# Editing a minibinder against a bacterial DUF503 protein

The target is a bacterial DUF503 domain-containing protein.

Target sequence: MVIGYGMISLRIPESGSLKEKRSILSKIIKRTQNEFNVSIAEIGDLDNHKRATIGFAFVGNDSRFINGKVDHLLKFIDGLRIAEVTDSKIEIMVVADFLKDTDWEAGKYDEL

Starting binder: MEFRITVYAPDEGEERSYIVAAKDEELARAALVALQLIVLREAPPDASPEELVAEMRRAIAEYGARIERIR

A model of the two together, with the target as the first chain:
Amino acid sequence: MVIGYGMISLRIPESGSLKEKRSILSKIIKRTQNEFNVSIAEIGDLDNHKRATIGFAFVGNDSRFINGKVDHLLKFIDGLRIAEVTDSKIEIMVVADFLKDTDWEAGKYDEL
Amino acid sequence: MEFRITVYAPDEGEERSYIVAAKDEELARAALVALQLIVLREAPPDASPEELVAEMRRAIAEYGARIERIR
């Protein structure tokens, strides 16, 4: 099993408040999920309305394929032209047996 | 789907929680791994990849790192 994961630093020049930042970021996340089979979250710069740090993870079985997906993701986000990718930190890791059923099963479902 | 993912920050002795967008539980589990490793790398940095994986497994098994679906 291969996990491609990391952090993407964004500048959001059209954001004038934390509320506006969250709206813009929600659009980025939604469009990214429509384009990629990826997990994605805001993980940093939470108090800065002009910047965001986005965490992501891909999972698969081929490091070259995962590396290609990460590269495409970075270009896709920058290409939306609603945020600028200013930095990225990326790691591709082979993780044997880690995502198999263990005692880390998801918690109870909240009401949908 | 949205998940609340809780990981352990050993340098601060506290949990950190994130809201993660993922289409399925496999991607949510990958996000847990990624977030736990990201947080562990903030610690003083001389652990090998093998040591980081071992510490990550310990954080999940012993310190209550978990996934909750919330939407």

All structures and outcomes here come from computation, not from experiment.

## The binder's second strand, first helix and connecting loop

Q: Does Y18F+R29E improve predicted binding to the target?

A: No, it makes predicted binding far worse. In the starting design, Y18 on the second strand rests against target I43, and R29 on the first helix lies against target L99 and W104. The mutant loses a hydroxyl and reverses a charge. It cannot be placed reliably, and neither edit can be singled out.

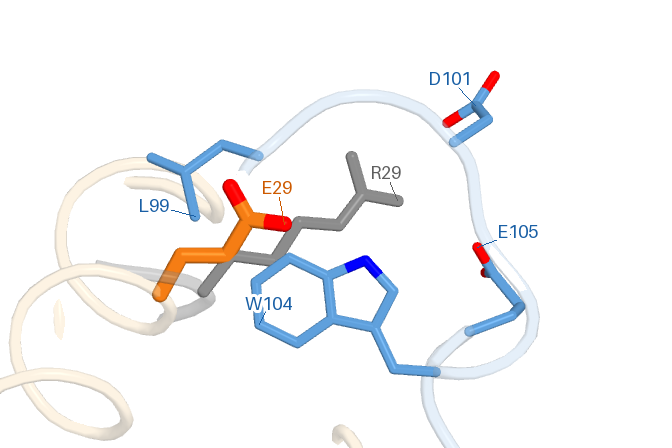
R29E, overlaid on the earlier pose near target L99, D101, W104 and E105, with the old side chain gray, the new one orange and target residues blue. Dashes in these pictures mark polar contacts in a single prediction; the description keeps to bonds found in a majority of the models.

Q: Would K23A+V53A+R57N help or hurt the modelled interaction?

A: Hurt, badly. The binder's loop residue K23 hydrogen-bonds to the backbone of target Q33, while on the second helix V53 grazes target M93 and R57 leans on target F98. Shortening all three may remove that support, but no dependable pose emerges to check.

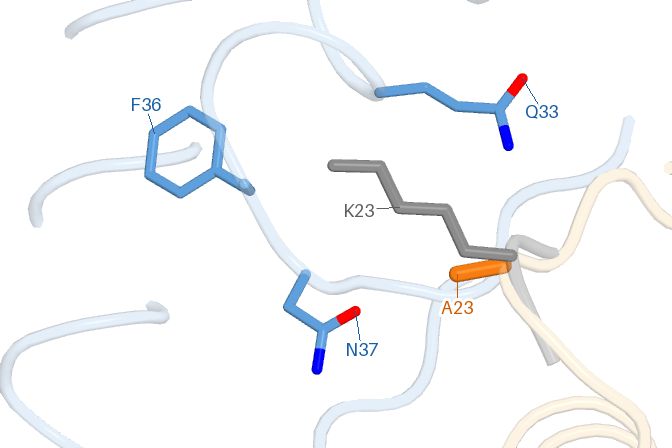
K23A, overlaid on the earlier pose near target Q33, F36 and N37.

Q: If L27V+R29A were adopted, would it be worth keeping for binding?

A: No, predicted binding declines steeply. L27, on the first helix, nestles against target N37 and V38, and its backbone hydrogen-bonds to target S39. Both replacements are smaller and plausibly cover less surface, though the mutant's placement is uncertain.

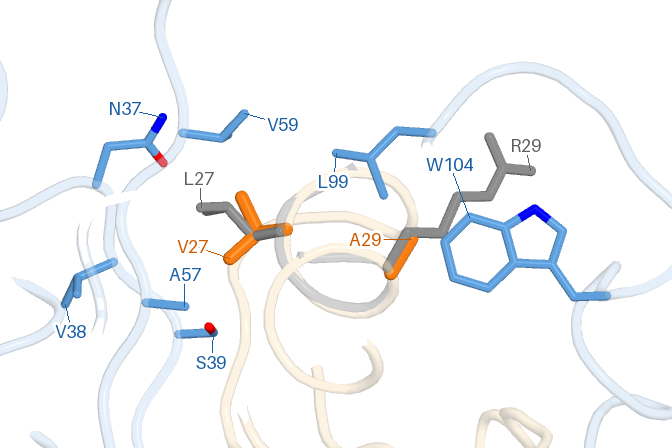
L27V+R29A, overlaid on the earlier pose near target N37, V38, S39, L99 and W104.

Q: Does V33F+I67S sacrifice binding strength?

A: Yes, much predicted strength is lost, with no convincing complex. V33, on the first helix, meets target I3 and F98; I67, on the third strand, has no consistent partner. Phenylalanine may crowd the interface, or serine may weaken the binder's fold.

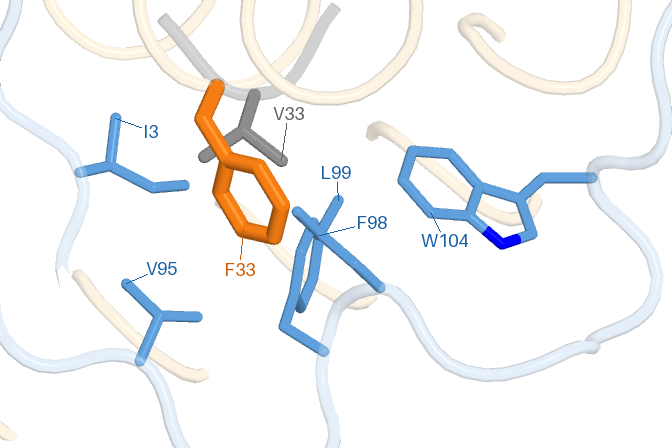
V33F, overlaid on the earlier pose near target I3, F98 and L99.

Q: Does the L32M+I67L mutant bind more tightly than the working design?

A: No; predicted binding is far weaker. Binder L32 originally touches target W104. Both edits preserve hydrophobic character, yet the mutant has no reliable pose, and the contacts do not explain so large a loss.

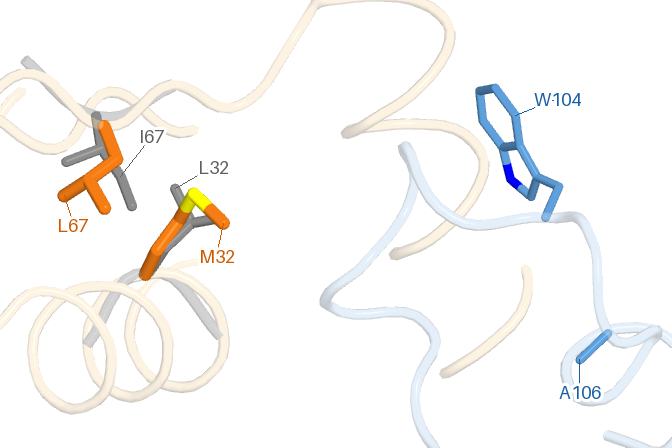
L32M+I67L, shown with target W104 and A106.

Q: Weaker or stronger: the binder with A21H+V53L+A61E?

A: Stronger, by prediction, and this becomes the working design. H21 keeps the second strand's backbone hydrogen bond with target I40 and adds packing against target I29. L53 settles onto target M93, which valine only brushed, while position 61 stays out of steady contact. Fuller packing probably helps, though no edit is tested alone.

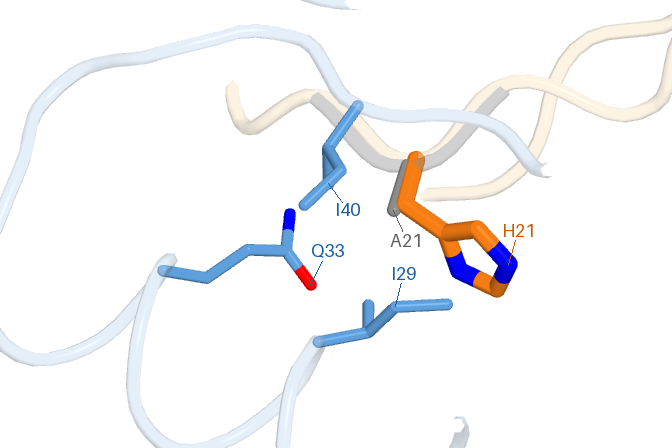
A21H, shown with target I29, Q33 and I40.

## Along the first helix and its flanking loops

Q: Does L27I+A34E improve predicted binding?

A: No, it makes it much worse, leaving the pose unresolved. Binder A34 sits against target Y5, where a longer, charged glutamate may not fit. Isoleucine also branches closer to the backbone than leucine, which could disturb packing at target N37 and V38.

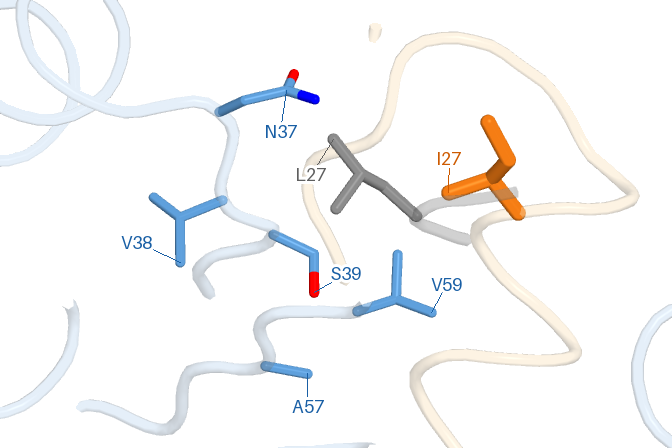
L27I, overlaid on the earlier pose near target N37, V38 and S39.

Q: Would R41L+R66I+I67S help or hurt the computed interaction?

A: Hurt, severely. Binder R41 forms a salt bridge with target E91 that leucine cannot make, while R66 and I67 have no lasting target contacts. The lost charge is a reasonable suspect, but there is no trustworthy pose, and the strand edits may contribute.

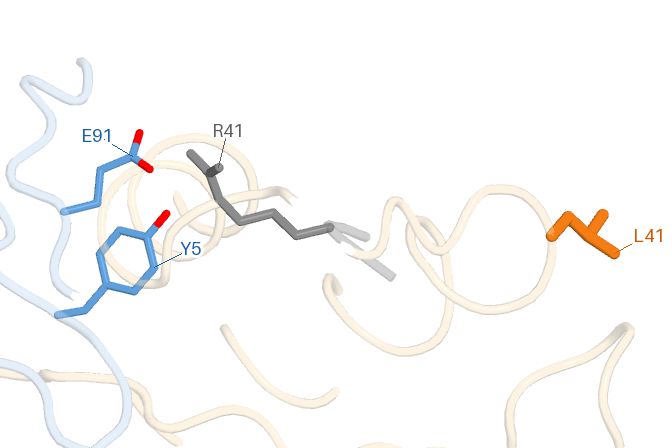
R41L, overlaid on the earlier pose near target Y5 and E91.

Q: Would K23H+R66I be worth keeping for binding?

A: No, predicted binding falls sharply, and the binder's position becomes uncertain. Histidine may be too short to reach the backbone of target Q33 as lysine does. R66I also appears in the previous mutant, so it could be responsible instead.

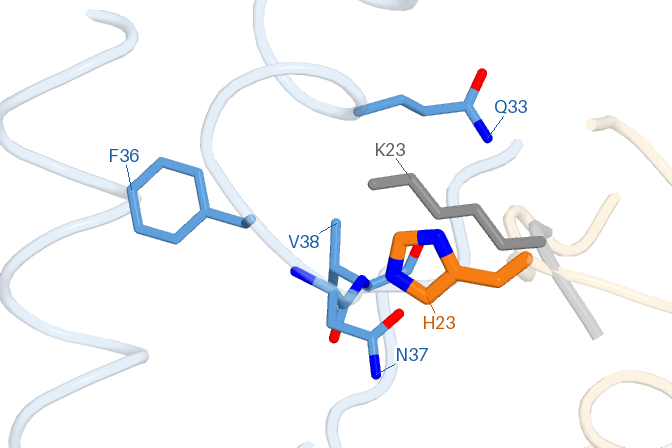
K23H, overlaid on the earlier pose near target Q33, F36 and N37.

Q: Does A31G+P44L sacrifice binding strength?

A: No, predicted strength improves greatly, and both edits join the working design. G31, like alanine, only skims target S39 and A57, and loop position 44 has no steady contact before or after. Elsewhere, binder L52 gains packing on target M93, and binder E26 leaves target V59. The helix may settle differently, but these contacts do not explain the size of the gain.

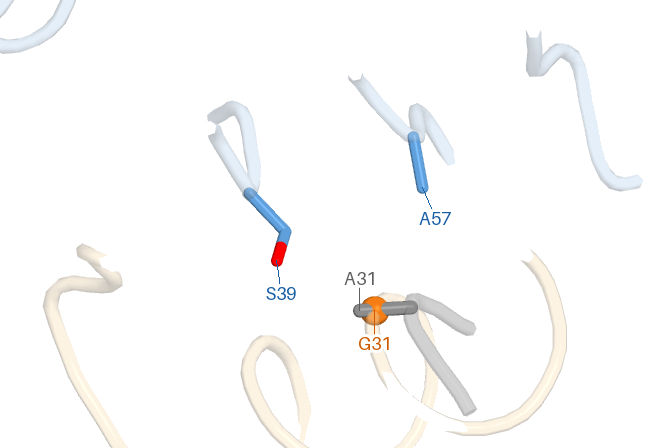
A31G, shown with target S39 and A57.

Q: Does the D24N+V33I mutant bind more tightly than the working design?

A: No, predicted binding is essentially unchanged, and the edits are not kept. I33 still touches target I3 but trades target F98 for L99; loop position 24 remains without a partner. Binder K23 gains hydrogen bonds to target Q33 and N37, with no net benefit. Position 33 appears to tolerate one extra carbon.

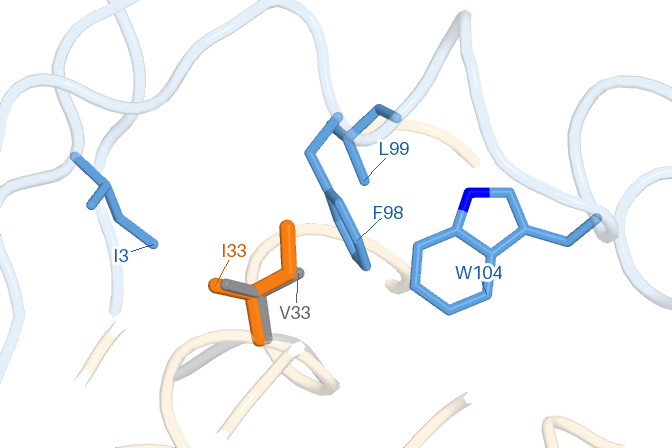
V33I, shown with target I3, F98, L99 and W104.

## Both helices and the neighbouring strands

Q: Weaker or stronger: the binder with L27T+L53E?

A: Weaker, as modelled. T27 replaces packing on target N37 with a hydrogen bond and still touches target V38 and S39. E53 leaves target M93 and merely grazes target V94, V95 and A96. The new polar contact apparently does not repay the lost packing.

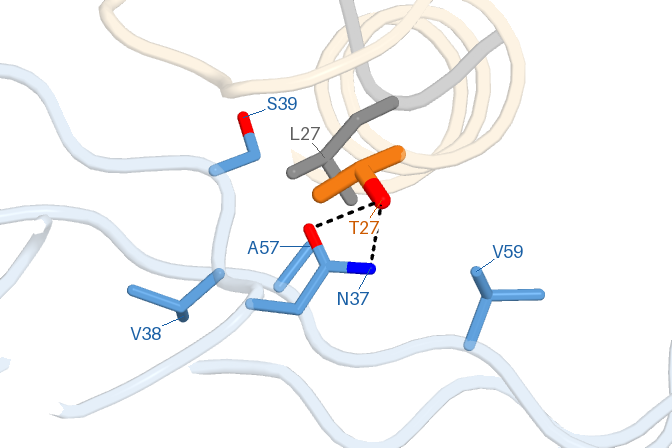
L27T, shown with target N37, V38 and S39.

Q: Does L27M+R41T+E68F improve predicted binding?

A: No, it makes it far worse, and no credible pose results. Threonine cannot keep the salt bridge to target E91, and methionine changes the shape presented to target N37, V38 and S39. Binder E68 has no regular target contact to lose. Each edit's share is unknown.

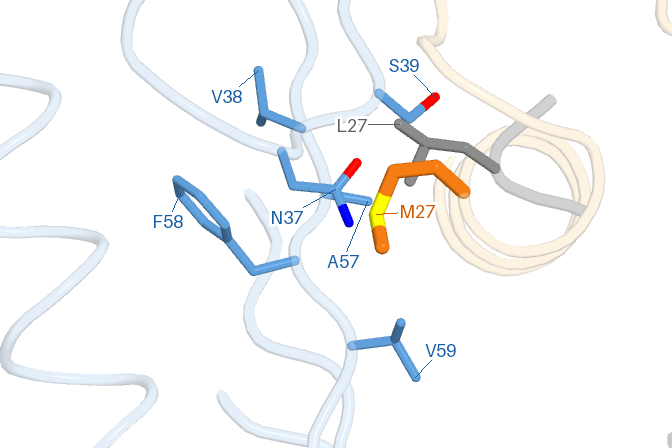
L27M, shown with target N37, V38, S39 and V59.

Q: Would I38F+L53K+I67V help or hurt the modelled interaction?

A: Hurt, greatly, and the binder shifts. I38 on the first helix fits against target Y5, G6, M7 and I43, whereas F38 retains only M7, suggesting that the ring is too bulky. K53 exchanges target M93 for F98, and binder L52 also leaves M93. V67 loses the contact with target Y109 that I67 makes in the working design.

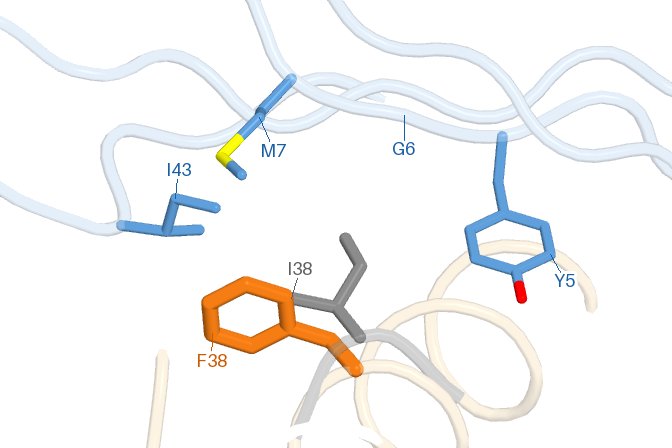
I38F, shown with target Y5, G6, M7 and I43.

Q: If H21R+K23R+I60L were adopted, would it be worth keeping?

A: No, predicted binding drops a long way. R21 keeps the backbone bond with target I40, but leaves target I29 and packs against target Q33 instead of hydrogen-bonding to it. R23 swaps packing on target N37 for a bond to the Q33 backbone, and L60 moves from target W104 to F98. Losing the I29 and W104 contacts may account for the decline.

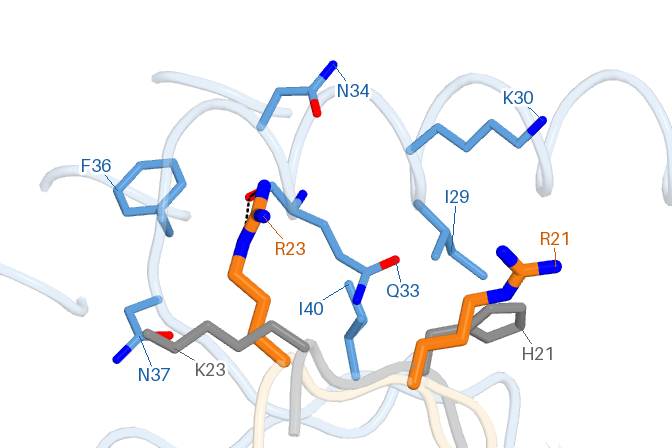
H21R+K23R, shown with target I29, Q33, N37 and I40.

Q: Does L27N+R41K sacrifice binding strength?

A: Yes, predicted strength falls. N27 still packs against target N37 and V38, and makes hydrogen bonds to target N37 and S39. K41 loses the salt bridge with target E91 despite its positive charge, suggesting that arginine's reach matters. Binder L52 also loses target M93, so the cause is not isolated.

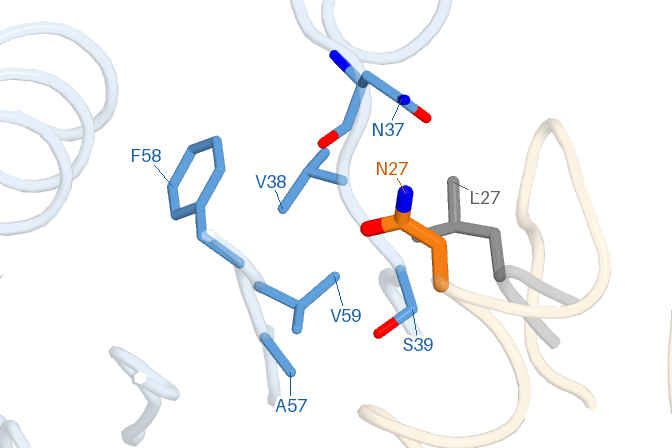
L27N, shown with target N37, V38 and S39.

## The whole interface

The best design carries A21H+A31G+P44L+V53L+A61E and is predicted to bind far better than the start, with a confidently modelled interface.

Final binder: MEFRITVYAPDEGEERSYIVHAKDEELARAGLVALQLIVLREALPDASPEELLAEMRRAIEEYGARIERIR

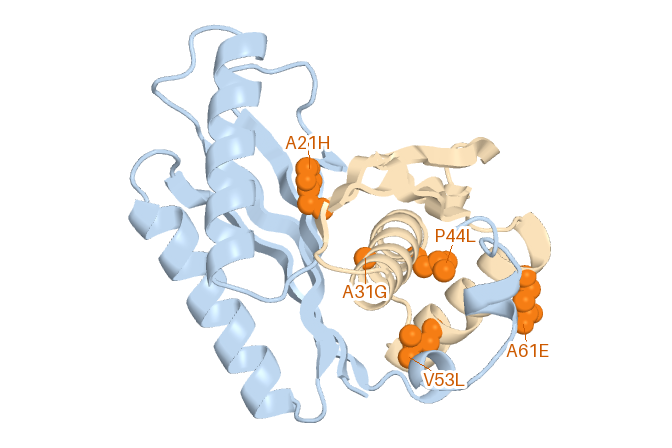
The final complex, with the target pale blue, the binder pale orange and side chains that differ from the start as orange spheres.

The predictions favor a binder strand that pairs with the backbone of target I40. Binder Y18 and V20 cover target I43 and A41, and histidine at 21 reaches target I29.

On the first helix they favor leucine at 27, valine or isoleucine at 33, a small alanine at 34, aliphatic L37 and I38 against target Y5, and arginine at 41 for target E91. G31 and L44 are favored as a pair. Hydrophobic side chains complete the interface: binder L52 and L53 on target M93, I60 on target W104, and I67 on target Y109.

The predictions argue against aromatic rings at binder positions 33 and 38, charges at 34 and 53, and replacing K23, L27, R41 or I67. Each caution is an inference from mutants carrying several edits.